Q: The target is an acetyltransferase (GNAT) family protein from Thermoactinomycetaceae.

Target sequence: MIQKLDIHNPEIAQKLLDIQIPAYQVEATIIGSTEIPHLQDTVEKIQSSNEMFFGYWEEKSLAGAISFLIESNVVDIHRLVVSPAYFRQGIGAKLLSFLLAKPIRTTKYIVHTGAKNIPAKRLYEKFGFKEIGQMEVAPNLSLSRLEKEVD

Starting nanobody, numbered sequentially along the chain: QVQLQESGGGLVQAGSSLRLACAATGSNFRDSFFGWYRQAPGKQRGMVAIIDSGGSTLYADSVKGRFTISRDNAKNTVYLQMNSLKPEDTATYYCHAAVWYREDGKTKSGKYWGQGTQVTVSS

The two are predicted to dock like this:
Amino acid sequence: MIQKLDIHNPEIAQKLLDIQIPAYQVEATIIGSTEIPHLQDTVEKIQSSNEMFFGYWEEKSLAGAISFLIESNVVDIHRLVVSPAYFRQGIGAKLLSFLLAKPIRTTKYIVHTGAKNIPAKRLYEKFGFKEIGQMEVAPNLSLSRLEKEVD
Amino acid sequence: QVQLQESGGGLVQAGSSLRLACAATGSNFRDSFFGWYRQAPGKQRGMVAIIDSGGSTLYADSVKGRFTISRDNAKNTVYLQMNSLKPEDTATYYCHAAVWYREDGKTKSGKYWGQGTQVTVSS
Repeated sequence: MIQKLDIHNPEIAQKLLDIQIPAYQVEATIIGSTEIPHLQDTVEKIQSSNEMFFGYWEEKSLAGAISFLIESNVVDIHRLVVSPAYFRQGIGAKLLSFLLAKPIRTTKYIVHTGAKNIPAKRLYEKFGFKEIGQMEVAPNLSLSRLEKEVD
Repeated sequence: QVQLQESGGGLVQAGSSLRLACAATGSNFRDSFFGWYRQAPGKQRGMVAIIDSGGSTLYADSVKGRFTISRDNAKNTVYLQMNSLKPEDTATYYCHAAVWYREDGKTKSGKYWGQGTQVTVSS
């Protein structure tokens, strides 16, 4: 089930980090770059975040998580991660669907992902996001910005 | 357009600290990615640290644990705190911005560099 994560509890923050690192290692392989800031995250950096975190739980195991910020009626998705041990169970889609169904007053959702991360872009596009541009953020690493307008 | 101005460089002894600052104008600072890069004579410009719009950071292995990148959105300024400096850190340090901006109702991106500040670390 999807539940809010208490990332101020260091055990919860560690569980998130334990799935986040392997998930971004898979993205690093897909995009051909390890220059991904979330690969160098720590429990302390997660705990200092002002983001809202929600986790998908399989019994006692954290299988996936989504995090976002809300600012000026825009929801900015900062991470959507699934443990590689739980791939191919639709958990990413369930987490994204959960966020989009929340009664948040917003005019749009935004997210960034590696420009070469085709599986991630297809997932967002399935839920109505549109790629609006790309930006080179490091040598040989470009991000795609995707947005979903809310009527 | 975006302008980046570095400050804080200088000549220091090994083991000392320096703090670089990069003031950004003409950009949407909160929505931008910033970084510090350095170039020593005869070498290619290399990444030192980057910080994304959400404050997540990435460091080159050679500076990890000694350098800290940070941003102050209220002052439109990015910092690089450099501790335990070594002669190998001697280089021109450049501020870099990857900026999202709006033009004619469309979102576009651009890359900008500062002119650089010299850091020299003597043994």

A: Structures and outcomes here are computed rather than measured, with each effect resting on a prediction model's assessment of the interface.

Q: What does W100Q+R102Y, in the binder's CDR3, do?

A: The design is predicted to bind far worse than the start, our reference. W100 originally hydrogen-bonds to the target's H112 and rests against its G133, Q134, M135 and R145, while R102 sits near the target's like-charged K108. The new complex cannot be modelled reliably. Losing the broad indole ring is a plausible cause, but the replacements cannot be judged separately.

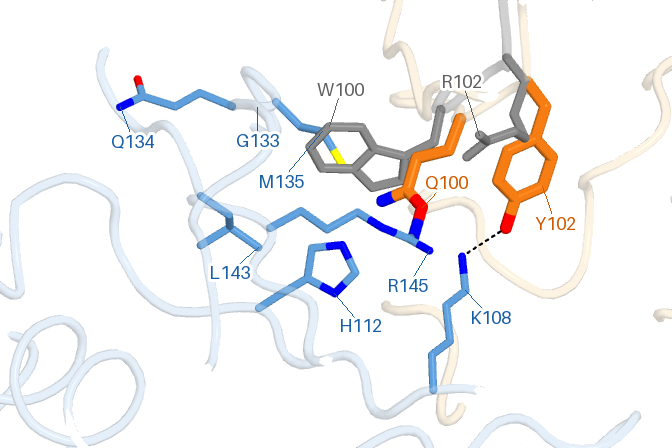
W100Q+R102Y near the target's K108, H112, M135 and R145, with old side chains gray, new ones orange and target residues blue. These views use one predicted model apiece and draw its polar contacts as dashes; a bond that most other predictions lack is treated as absent in the text.

Q: And T107S, also in CDR3?

A: It is predicted to bind about as well, so the reference stays. Serine touches the target's I132 just as threonine does, suggesting that the methyl group is dispensable. Elsewhere, contacts with the target's M135 and Q134 are lost and others form at A138 and P139.

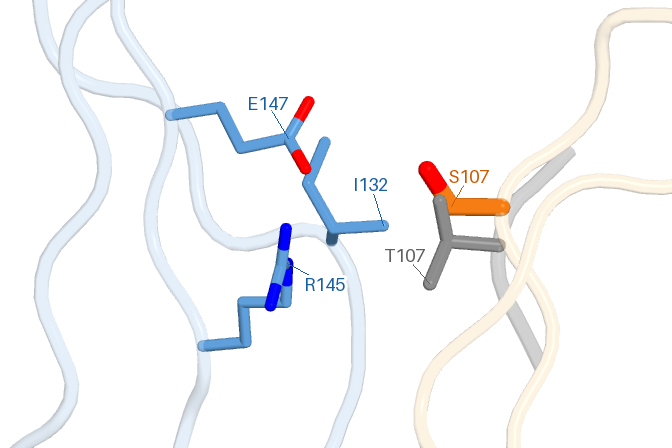
T107S with the target's I132, R145 and E147.

Q: How does S109Y, further along that loop, fare?

A: This is a poorer predicted binder and is set aside. Serine hydrogen-bonds to the backbone of the target's Q134 and touches M135. Tyrosine still meets M135 but bonds to the E136 backbone instead, and the binder's K111 no longer lies against E136. The bulky ring may disturb how CDR3 lines up with this strand.

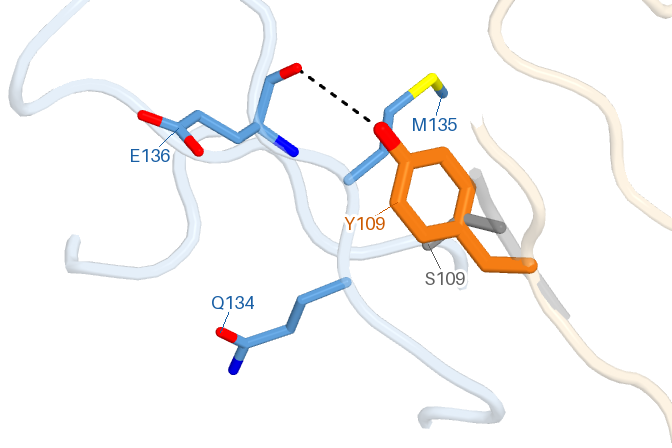
S109Y with the target's Q134, M135 and E136.

Q: What about W100L alone?

A: Predicted binding is worse, and tryptophan stays. Leucine reaches the target's G133, M135 and R145, but loses Q134 and H112 and has no side-chain donor for a hydrogen bond. The binder's A98 and S109 also lose touch with M135. This surface appears to need a broad, flat ring, which would fit the glutamine design too.

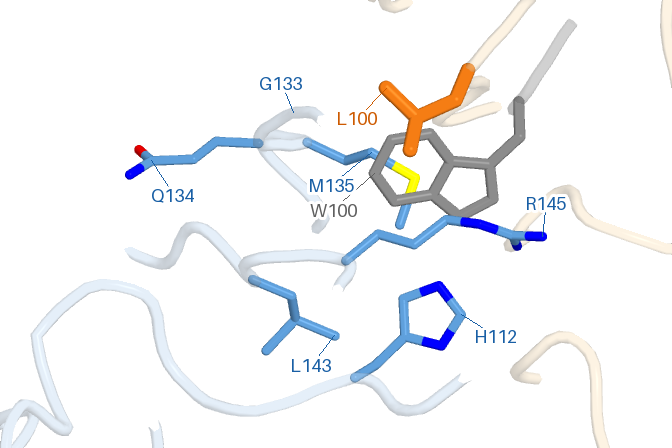
W100L with the target's H112, G133, Q134, M135 and R145.

Q: What happens with R30T in CDR1?

A: The design is neither a better nor a poorer predicted binder, and is not kept. Arginine only grazes the target's E71, and threonine makes no consistent contact, so there is probably little to lose.

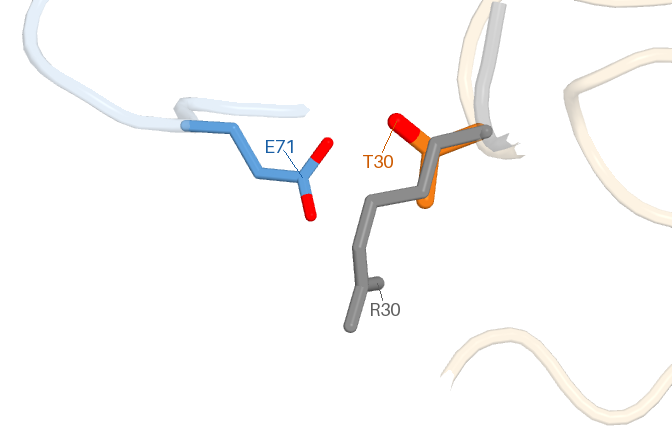
R30T with the target's E71.

Q: And F33Y, in the same loop?

A: It is a better predicted binder and becomes the reference. Both rings nestle against the target's M135, V137 and L143, a hydrophobic patch on its strands. Tyrosine preserves that fit and adds a hydroxyl, but the unchanged contacts do not explain the gain.

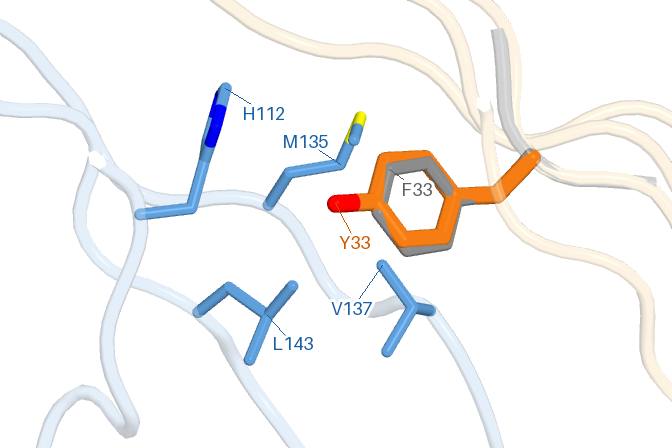
F33Y with the target's H112, M135, V137 and L143.

Q: With Y33 in place, what does L58A in CDR2 do?

A: Predicted binding is essentially unchanged, so leucine stays. It touches the target's E35, P37 and Q40, where a loop meets a helix. Alanine keeps P37 and Q40, while the binder's M47 picks up E35 and its I50 meets P37. These neighbors may compensate for the shorter side chain.

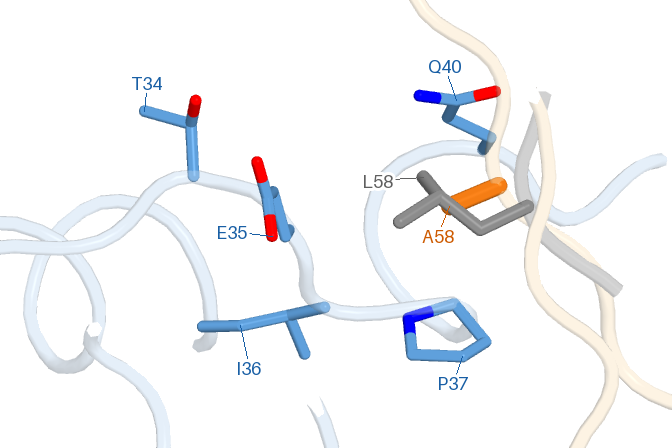
L58A with the target's E35, P37 and Q40.

Q: How about D31S+A98D, spanning CDR1 and CDR3?

A: This is a far poorer predicted binder and is discarded. In the reference, D31 forms a salt bridge with the target's R145, and A98 sits against its M135 and V137. The design yields no dependable structure of the complex. Removing a salt bridge and pressing a charge against hydrophobic side chains could each be costly, and the blame cannot be divided.

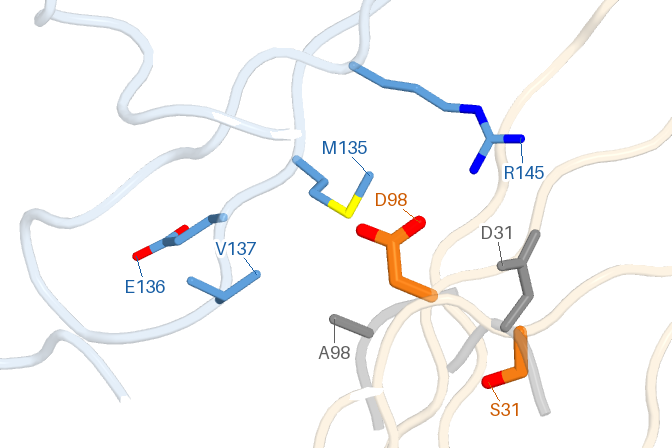
D31S+A98D with the target's M135, V137 and R145.

Q: What comes of Y33F+S56G?

A: It is predicted to bind worse, leaving the reference as it is. Phenylalanine keeps the same hydrophobic partners as tyrosine. In CDR2, glycine gives up serine's hydrogen bond to the target's H38 and only skims P37 and K45. Since F33 is already the less favored residue, the decline need not come from S56G.

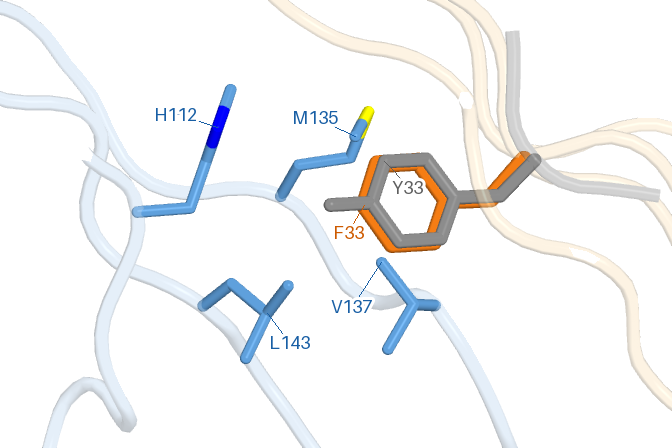
Y33F with the target's H112, M135, V137 and L143.

Q: And T57A in CDR2?

A: The design is predicted to bind better and is the new reference. Threonine's hydrogen bond to the target's K45 disappears, and alanine merely brushes P37 and Q40. However, the backbone of the binder's G54 now bonds to K45, and its I50 meets P37. A smaller side chain may let CDR2 settle more favorably against the helices.

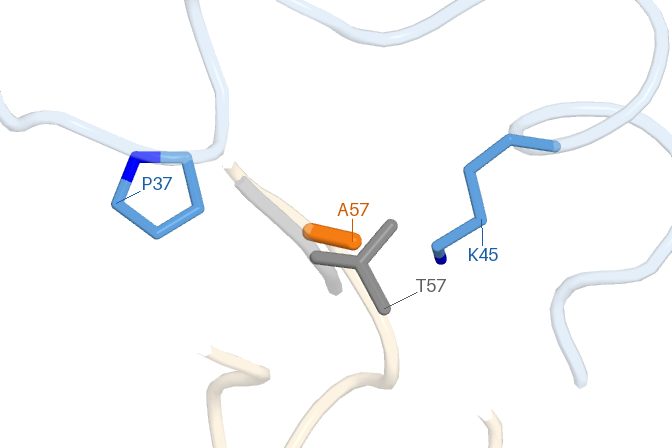
T57A with the target's P37 and K45.

Q: What does A57L do at that same position?

A: It is predicted to bind far worse, so alanine stays. Leucine hardly engages the target's P37 and Q40 either, and the binder loses both the G54 bond to K45 and the I50 contact with P37. With alanine ahead of threonine and leucine, the likely lesson is that bulk here interferes with the loop's placement.

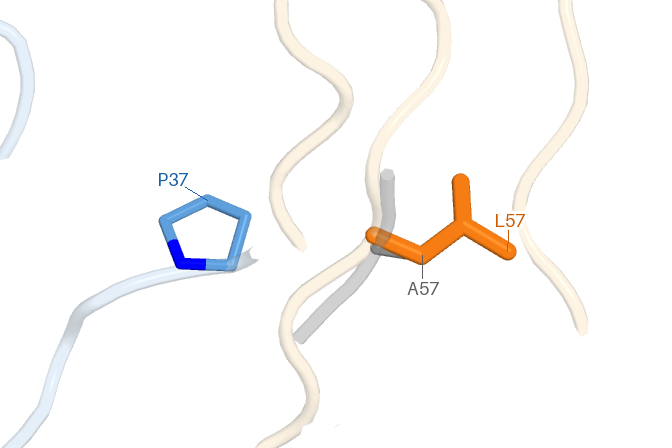
A57L with the target's P37.

Q: How does L58A fare now that A57 is present?

A: This time it gives a better predicted binder and is carried forward. Alanine retains the target's E35 and P37 and lets go of Q40, while the binder's M47 again gains E35. The contacts do not clearly account for the benefit, though two adjacent small residues may seat CDR2 better. A neutral replacement can become useful once its neighbor changes.

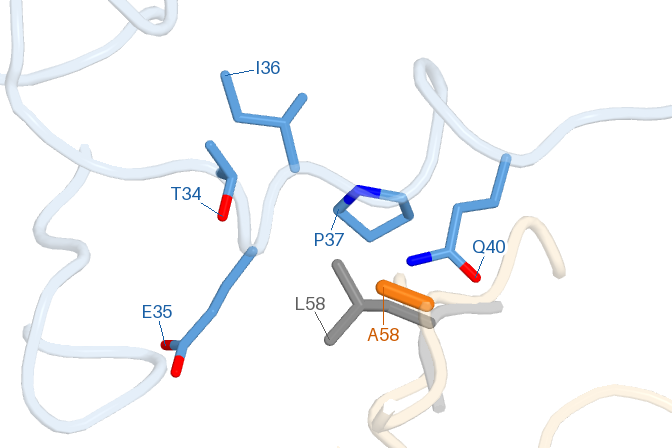
L58A with the target's E35, P37 and Q40.

Q: What about S56N, just before those alanines?

A: The result is a poorer predicted binder, so serine remains. In this reference it touches the target's P37 and hydrogen-bonds to H38 and D41. Asparagine keeps only P37. Although it is also polar, its longer amide apparently cannot occupy the position that suits the short hydroxyl.

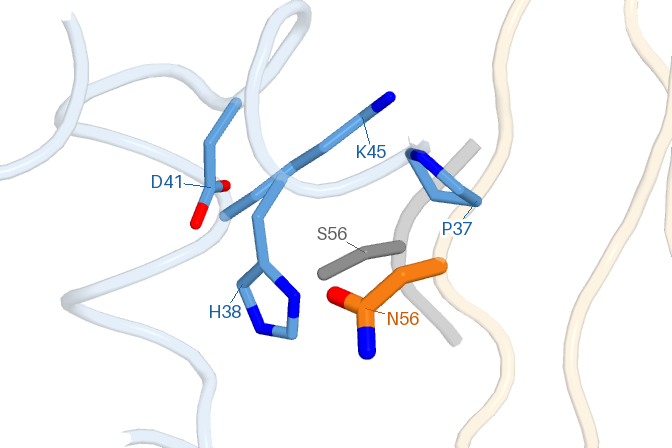
S56N with the target's P37, H38 and D41.

Q: And S53R+S109R, in CDR2 and CDR3?

A: The pair is predicted to bind better and joins the reference. S53 has no lasting contact, whereas R53 forms a salt bridge with the target's D76 and lies against H112, despite the positive R145 nearby. R109 keeps serine's bond to the Q134 backbone and its M135 contact, and also rests along Q134. A flexible chain may follow this strand where tyrosine's ring does not.

The binder's Y33 gains a hydrogen bond to H112 as W100 loses its own, and S56 loses its bond to H38. Neither arginine can be credited individually.

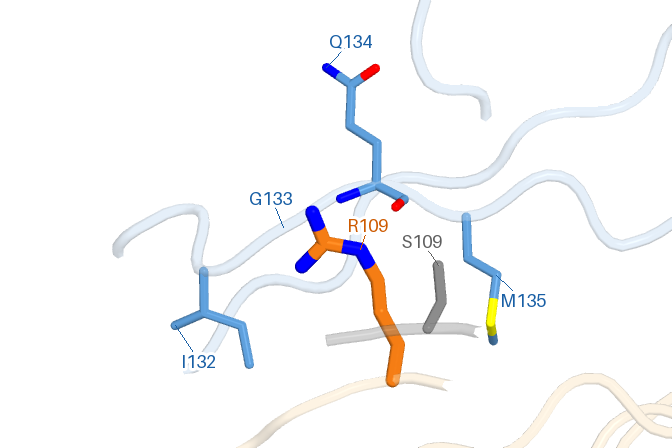
S109R with the target's I132, G133, Q134 and M135.

Q: What does G110L in CDR3 do?

A: It is predicted to bind worse and is not adopted. Like glycine, leucine makes only glancing contact with the target's M135, and the binder's K111 loses its contact with that residue. Glycine may allow a backbone shape that keeps its neighbors in place.

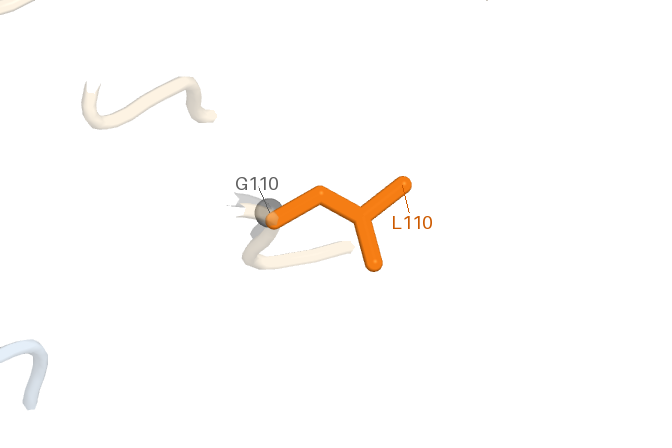
G110L, with no target residue close enough to be drawn.

Q: Which design is best overall?

A: The one carrying F33Y+S53R+T57A+L58A+S109R. It is a far better predicted binder than the start, and its interface is modelled with confidence.

Final sequence: QVQLQESGGGLVQAGSSLRLACAATGSNFRDSYFGWYRQAPGKQRGMVAIIDRGGSAAYADSVKGRFTISRDNAKNTVYLQMNSLKPEDTATYYCHAAVWYREDGKTKRGKYWGQGTQVTVSS

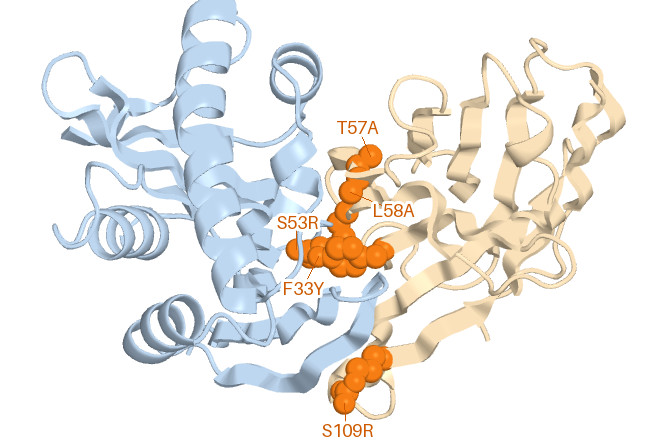
The whole final complex, with the target pale blue, the binder pale orange and side chains that differ from the start as orange spheres.

Q: What does this target want from a binder?

A: Over the target's strands around H112, M135, V137 and L143, the predictions favor aromatic binder residues: tryptophan at 100 and tyrosine at 33. The favored designs keep a small, nonpolar A98 against that patch and an acidic D31 opposite the target's R145, though these two are only tested together. Arginines at 53 and 109 are favored as a pair, reaching the target's D76 and Q134 backbone.

Near the target's P37, the predictions favor a compact CDR2, with serine at 56 for hydrogen bonding and alanines at 57 and 58. Binder positions 30 and 107 tolerate the smaller polar residues tried. The predictions argue against shrinking W100, lengthening S56, placing tyrosine at 109, or putting leucine at 57 or 110.